Engineer: The target is an SRPBCC family protein from Acidobacteriota.

Target sequence: MLPRTDYSVVVPVSAEVAFRAFSDLERLLHRELYEEASWIEGNPWEVGSRIRYIVRKPVKATISAVVTAYDPPRYIALLNHGLGITAEQQVTFAGSLSGDTRVRMVMEFVGKSPELPEEVVQQAVTLYTHDALDSMATLCKKWKGASSSSLG

Starting minibinder: MEKEKKELLKSFRKLHKKFVKFYSENSDKGIDSKEWKKQQDVVRELAEMRKEYLNYDGEFPSEE

Modelled complex:
């Protein structure tokens, strides 16, 4: 069975706000997991543009990502490659009438022959997926709290 | 419709599998390389197929 992670959170903001929180890589990505994240080719978030990540876990490695879809405020897709792993990342933002948004990230292996044991890869994919969505949720809650609080 | 959704997904999976193979073999190549220039239209076509499918269903299916 190929490694796969499917994680969802509900955030108390609109899909547009959640989408902006997720797409702001500088604020989103934690230095504990990422040594670097930079746009290396094309304009940021254009389909076909490329991101270089230097990740710290499970080993320090370069991950090359290409934007395969960008449809604000509802959908992002990336294809990631590194350590012999090719994985598709899909993020869906579903806003509700109540003003909250369900954000779902699926990370799914679409290539073959990882250089690392499958259970190590699964643990890493889970870690990165959960960290990204939890970071986004924290940003969303912070932004909601700031807008609803009284002037101090 | 159901038929149009199924045909779109079938076409997408065919082209996507080819692009995935390309990317796994060429992720170290620059965007202006011969390899990538051939694929620029492919990745854009795949993105349009995803958008069209999302207009039908609101979610794009995984490879299950």
């Amino acid at each position: 069975m190929l490694p796969r992670t499917d994680y969802s959170v509900v955030v108390p903001v609109s899909a547009e706000v959640a989408f902006r929180a997720f797409s702001d890589l500088e604020r989103l990505l934690h230095r504990e997991l990422y040594e670097e994240a930079s746009w290396i080719e094309g304009n940021p978030w254009e389909v076909g543009s490329r991101i270089r990540y230097i990740v710290r876990k499970p080993v320090k490695a370069t991950i090359s990502a290409v934007v395969t879809a960008y449809d604000p405020p509802r959908y992002i897709a990336l294809l990631n490659h590194g350590l012999g792993i090719t994985a598709e990342q899909q993020v869906t933002f579903a806003g509700s009438l109540s003003g909250d948004t369900r954000v779902r990230m699926v990370m799914e292996f679409v290539g073959k022959s990882p250089e690392l044991p499958e259970e190590v890869v699964q643990q890493a994919v889970t870690l990165y997926t959960h960290d990204a969505l939890d970071s986004m949720a924290t940003l969303c809650k912070k932004w909601k709290g700031a807008s609803s609080s009284s002037l101090g | 419709m159901e038929k149009e959704k199924k045909e779109l997904l079938k076409s997408f999976r065919k082209l996507h599998k080819k692009f995935v193979k390309f990317y796994s073999e060429n992720s170290d190549k620059g965007i202006d390389s011969k390899e990538w220039k051939k694929q620029q239209d492919v990745v854009r076509e795949l993105a349009e197929m995803r958008k069209e499918y999302l207009n039908y269903d609101g979610e794009f299916p995984s490879e299950e």

Analyst: Every structure and binding effect discussed here is inferred by computation, not measured.

Engineer: What happens with His16Glu, Val43Gln and Glu63Lys in the binder?

Analyst: This mutant comes out behind in the prediction, so the starting design remains the template. His16 hydrogen-bonds to target Glu88, whereas Glu16 puts a like charge beside it. Gln43 loses valine's packing against target Val47 and Thr68. Lys63 gains a salt bridge to target Glu88, apparently too little to compensate, though the three effects cannot be separated.

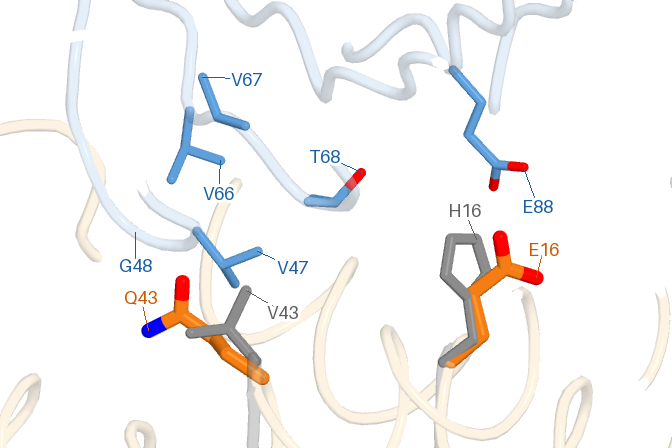
Val43Gln and His16Glu near target Val47, Thr68 and Glu88, with old side chains gray, new ones orange and target residues blue. Here and below, any dashes link polar atoms that lie close in one sampled model; some don't hold up in repeat predictions, and the text doesn't count them.

Engineer: And His16Leu with Trp36Phe?

Analyst: The modelled interaction gets much weaker. No reliable bound arrangement emerges, so the new contacts are unknown. Leucine cannot make histidine's hydrogen bond to target Glu88, and phenylalanine may cover target Arg50 and Val66 less well than tryptophan.

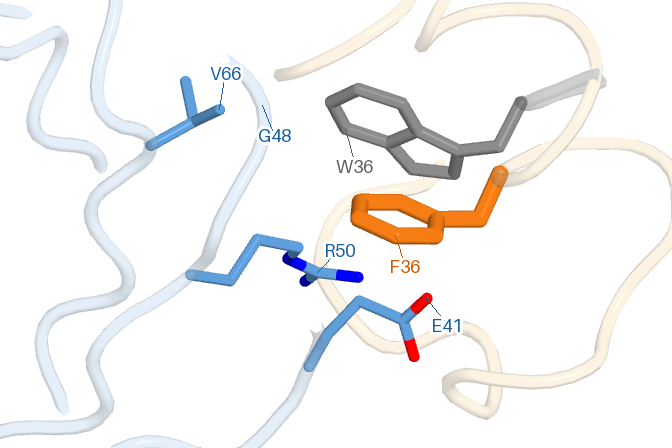
Trp36Phe with target Glu41, Gly48, Arg50 and Val66.

Engineer: What about Ile31Asn, in the loop between the helices?

Analyst: It comes out ahead in the prediction and becomes the template. Asn31 keeps isoleucine's packing and backbone hydrogen bond with target Glu41, and adds hydrogen bonds to target Arg50 and the Gly48 backbone. An amide can both donate and accept such bonds, which probably suits this polar patch.

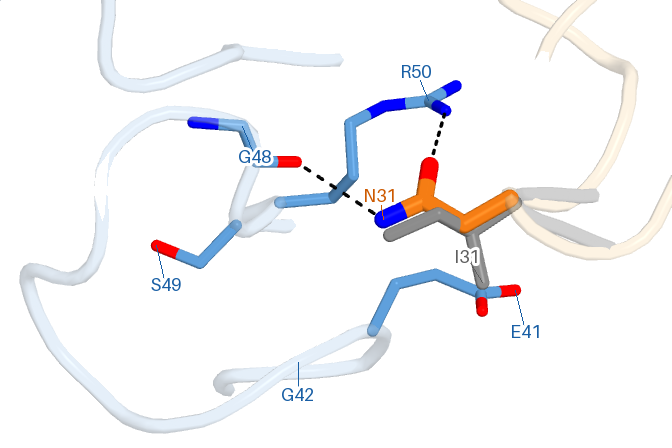
Ile31Asn beside target Glu41, Gly48 and Arg50.

Engineer: How do Asn31Glu, Leu54Gln and Glu64Arg fare?

Analyst: They fall far behind in the prediction. Glu31 loses asparagine's hydrogen bonds and brings negative charge close to target Glu41. In the second helix, Gln54 gives up leucine's packing on target Tyr75. The binder's terminal residue, previously hardly engaged, now forms salt bridges with target Glu88 and Glu108, without rescuing the combination.

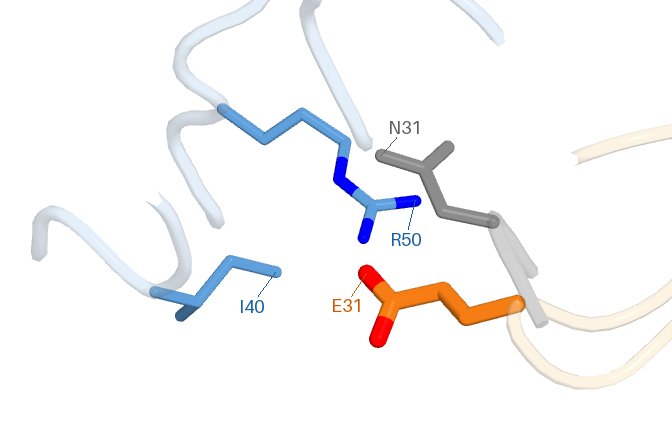
Asn31Glu near target Ile40 and Arg50, with the old binder laid onto the new pose.

Engineer: Suppose we combine Ser27Asp, Asn31Asp and Gln40Met.

Analyst: The modelled interaction weakens. Asp27 trades a backbone hydrogen bond to target Arg50 for a bond to target Ser64, and Met40 rests against target Gly48, which glutamine only grazes. Asp31 forms a salt bridge with target Arg50, but loses the Gly48 bond and sits near the like-charged Glu41. That repulsion may contribute, as with Glu31.

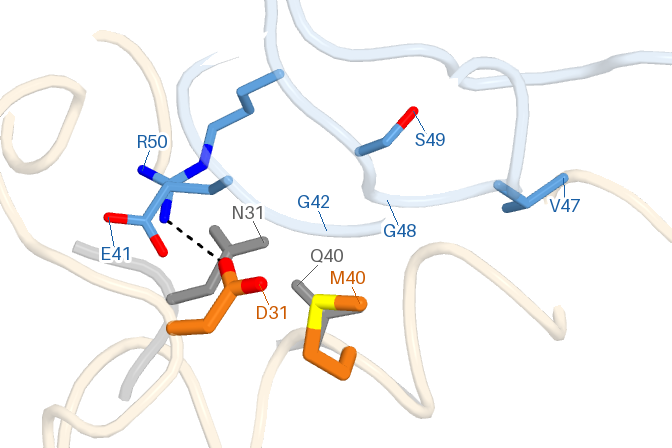
Asn31Asp and Gln40Met with target Glu41, Gly48 and Arg50.

Engineer: What does Gln40Asn do alone?

Analyst: The prediction is about level, and the template stays. Gln40, in the second helix, only brushes target Val47 and Gly48, and the shorter asparagine makes no lasting contact. There seems little to lose here.

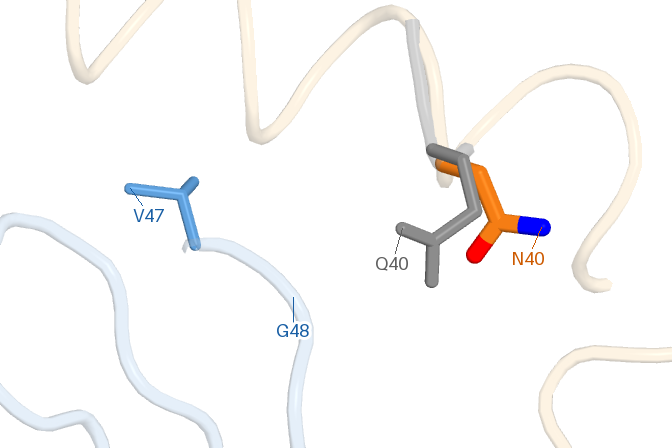
Gln40Asn near target Val47 and Gly48.

Engineer: How about His16Leu, Tyr23Phe and Asn31Lys?

Analyst: That mutant comes out far behind in the prediction. In the first helix, Leu16 loses the hydrogen bond to target Glu88. Phe23 keeps the ring packing but lacks the hydroxyl for bonding to the backbone of target Ser64, Ala65 and Val66. Lys31 retains only packing against target Glu41. All three remove hydrogen bonds, so none can be singled out.

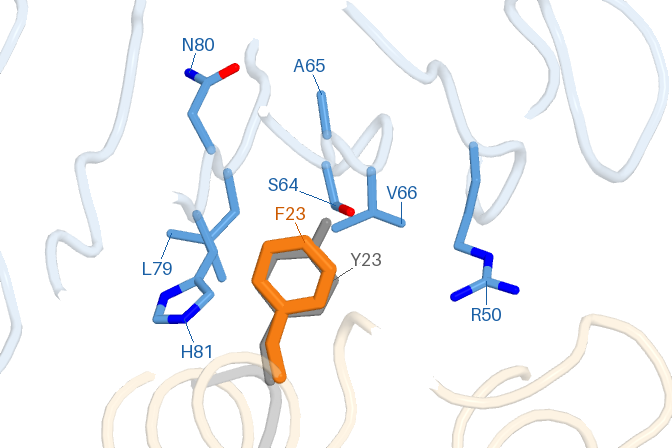
Tyr23Phe among target Ser64, Ala65, Val66, Leu79 and His81.

Engineer: And His16Asn with Glu63Ser?

Analyst: The modelled interaction gets stronger, and both replacements enter the template. Asn16 preserves the hydrogen bond to target Glu88. In the binder's tail, Ser63 removes a negative charge near that same glutamate, keeps the backbone bond to target Glu108 and adds a side-chain bond to it. Relief of repulsion is plausible, although Asn16 may also contribute.

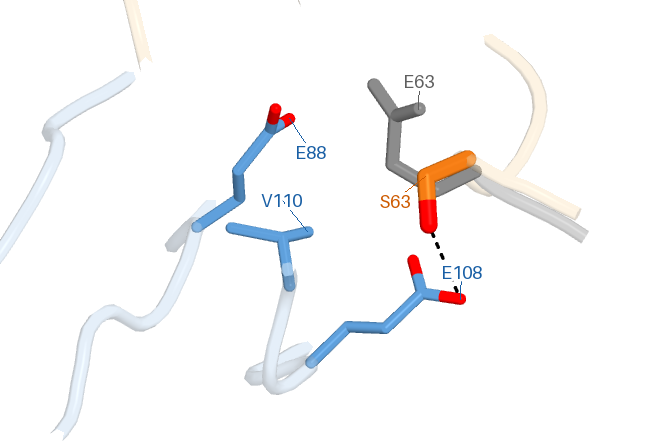
Glu63Ser with target Glu88, Glu108 and Val110.

Engineer: What follows from Asn16Gln and Lys51Leu?

Analyst: A much weaker modelled interaction. Glutamine carries the same amide on a longer arm, yet loses the bond to target Glu88, suggesting that geometry matters. Leu51, in the second helix, still lies against target Asp71 but loses a backbone hydrogen bond to target Arg74. Either replacement could be responsible.

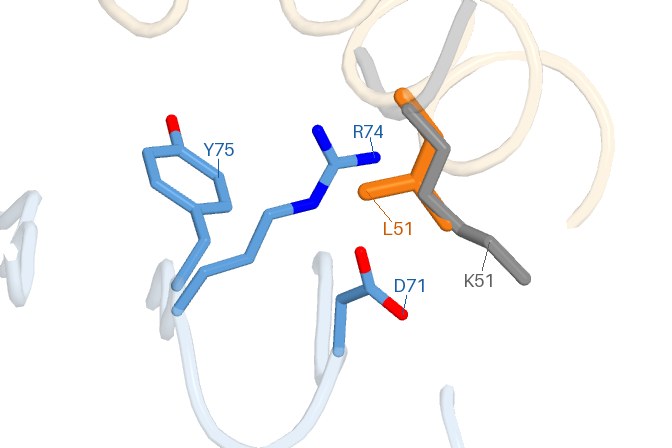
Lys51Leu beside target Asp71, Arg74 and Tyr75.

Engineer: What about Ser62His, in the tail?

Analyst: It comes out roughly even in the prediction and is not kept. Serine scarcely reaches the target, while histidine hydrogen-bonds to target Gln90 and Arg104 and packs against Gln90 and Val106. Binder Phe60 meanwhile loses its contact with target Gln90, so gain and loss may cancel.

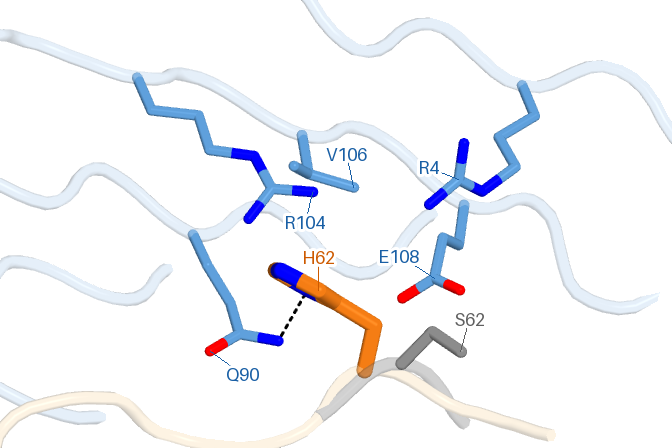
Ser62His with target Gln90, Arg104 and Val106.

Engineer: How do Tyr23Pro, Ser24Ala and Ala47Arg turn out?

Analyst: Far behind in the prediction, with no dependable placement from which to read contacts. Proline removes tyrosine's ring and hydroxyl and may disrupt the first helix. Ser24 has only marginal contacts to lose, while Arg47 could crowd the spot where alanine meets target Val47.

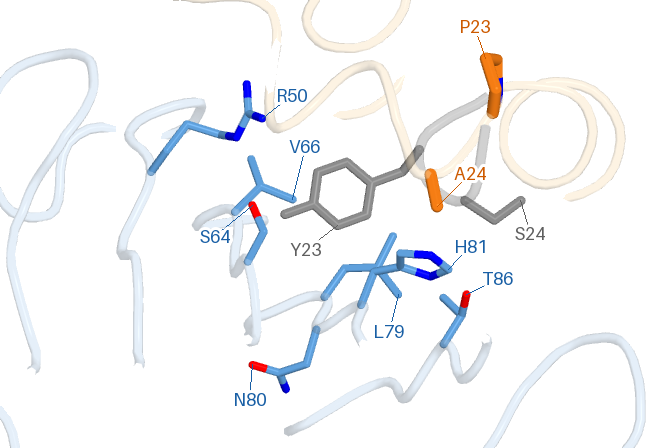
Tyr23Pro and Ser24Ala laid onto the earlier design's pose, near target Ser64, Val66, Leu79 and His81.

Engineer: And Gln40Glu?

Analyst: The modelled interaction is essentially unchanged, so glutamine stays. Its faint contact with target Val47 and Gly48 disappears, as with Asn40, again suggesting that this position contributes little.

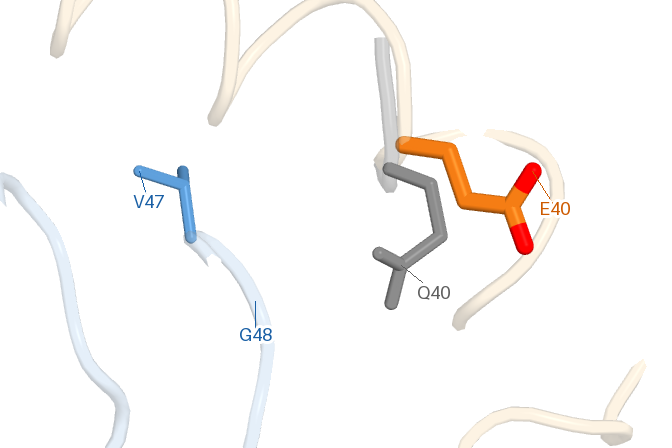
Gln40Glu near target Val47 and Gly48.

Engineer: What happens with Val43Leu, Phe60Val and Ser63Ile?

Analyst: This mutant comes out ahead in the prediction and is the new template. Ile63 gives up serine's side-chain hydrogen bond but keeps the backbone one, and packs against target Glu88 and Glu108. Val60 stays on target Gln90 while exchanging Tyr75 for Val106, and binder Arg50 gains a hydrogen bond to target Gln90. Leu43 touches target Val47 and Thr68 less than valine does. A better-seated tail may explain the gain, but no replacement is isolated.

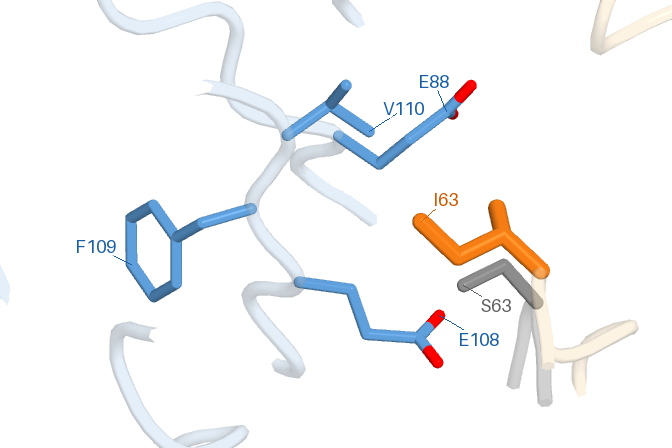
Ser63Ile with target Glu88, Glu108, Phe109 and Val110.

Engineer: What does Ile63Asp do?

Analyst: It makes the modelled interaction weaker. The backbone bond to target Glu108 survives, but the packing against Glu88 and Glu108 goes. Isoleucine probably lies along the carbon portions of these target glutamates, a setting poorly suited to a short acidic side chain.

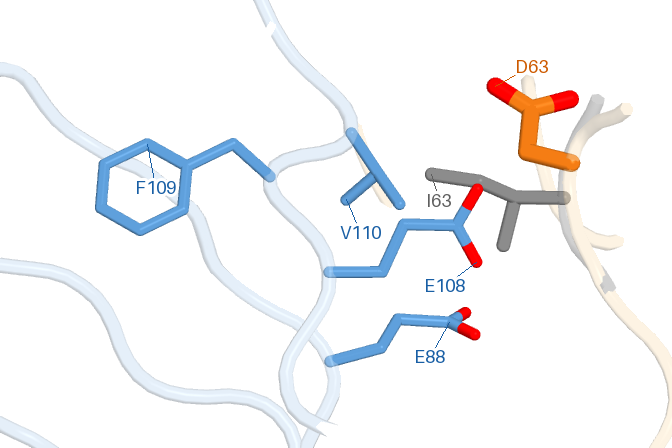
Ile63Asp beside target Glu88 and Glu108.

Engineer: And Val20Ala, in the first helix?

Analyst: Neither ahead nor behind in the prediction, so valine remains. Val20 packs against target Leu79, Thr86 and Val110, while alanine just skims Leu79. The contacts do not explain why that loss is tolerated.

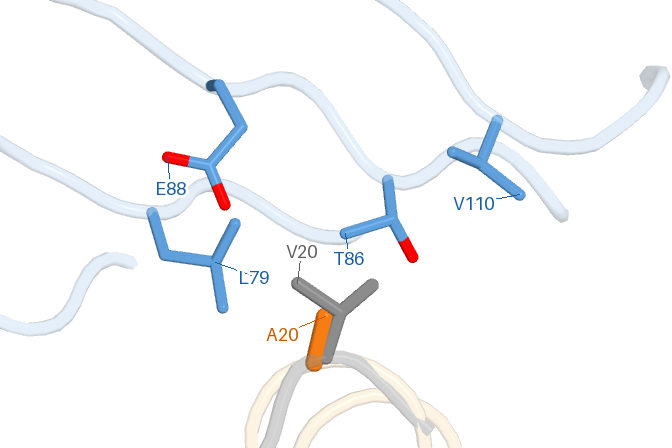
Val20Ala with target Leu79, Thr86 and Val110.

Engineer: How about Val20Ile with Lys51Arg?

Analyst: The modelled interaction holds about steady, and the template is retained. Ile20 meets target Leu79 and Thr86 but no longer Val110, and Arg51 rests on target Asp71 as lysine does. Binder Asn16 loses its bond to target Glu88, so that bond is not always essential.

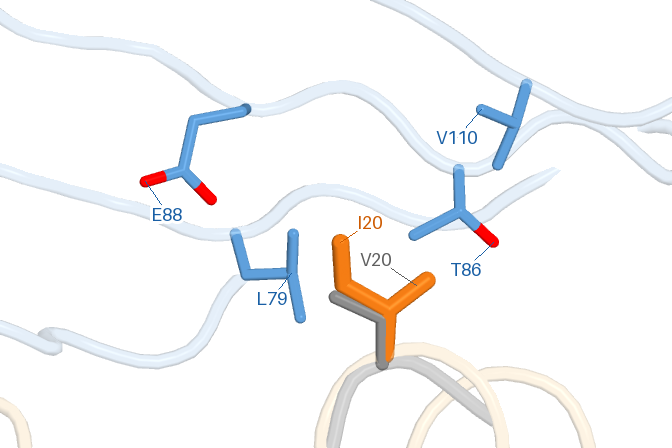
Val20Ile near target Leu79, Thr86, Glu88 and Val110.

Engineer: Which design is best overall?

Analyst: The template carrying His16Asn, Ile31Asn, Val43Leu, Phe60Val and Glu63Ile. It comes out far ahead of the start in the prediction, with a confidently modelled interface.

Final sequence: MEKEKKELLKSFRKLNKKFVKFYSENSDKGNDSKEWKKQQDVLRELAEMRKEYLNYDGEVPSIE

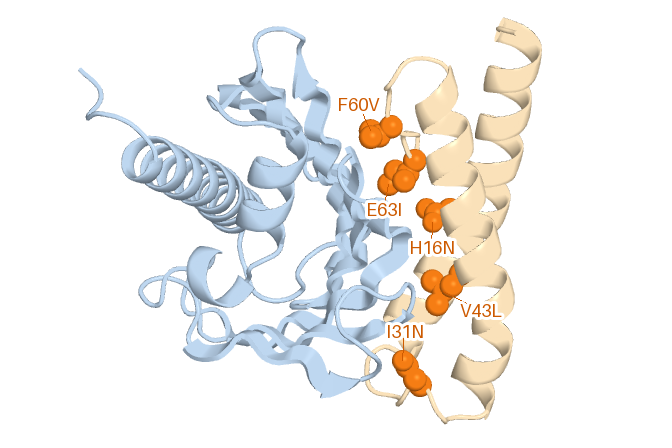
The final complex, with the target pale blue, the binder pale orange and side chains that differ from the start as orange spheres.

Engineer: So what does this target want from a binder?

Analyst: The predictions most clearly favor two features, each supported by a single replacement: a neutral amide at binder position 31, bonding to target Gly48 and Arg50, and isoleucine rather than an acid at 63, against target Glu88 and Glu108.

Combined replacements suggest keeping Tyr23, whose hydroxyl reaches the target backbone, and asparagine or histidine at 16, facing target Glu88. They also point, less directly, to Trp36 over target Arg50 and Val66, Leu54 on target Tyr75, and Val60 on target Gln90 and Val106. Binder Phe19 adds hydrophobic packing, and binder Arg50 and Glu59 form salt bridges with target Glu88 and Arg104 respectively, though these three are never varied. Positions 20, 40 and 62 tolerate the single replacements tried.

The predictions argue against acids at binder positions 16, 31 and 63, all near target glutamates, and against proline in the first helix or stripping several hydrogen bonds at once. A new salt bridge alone does not guarantee a stronger modelled interaction.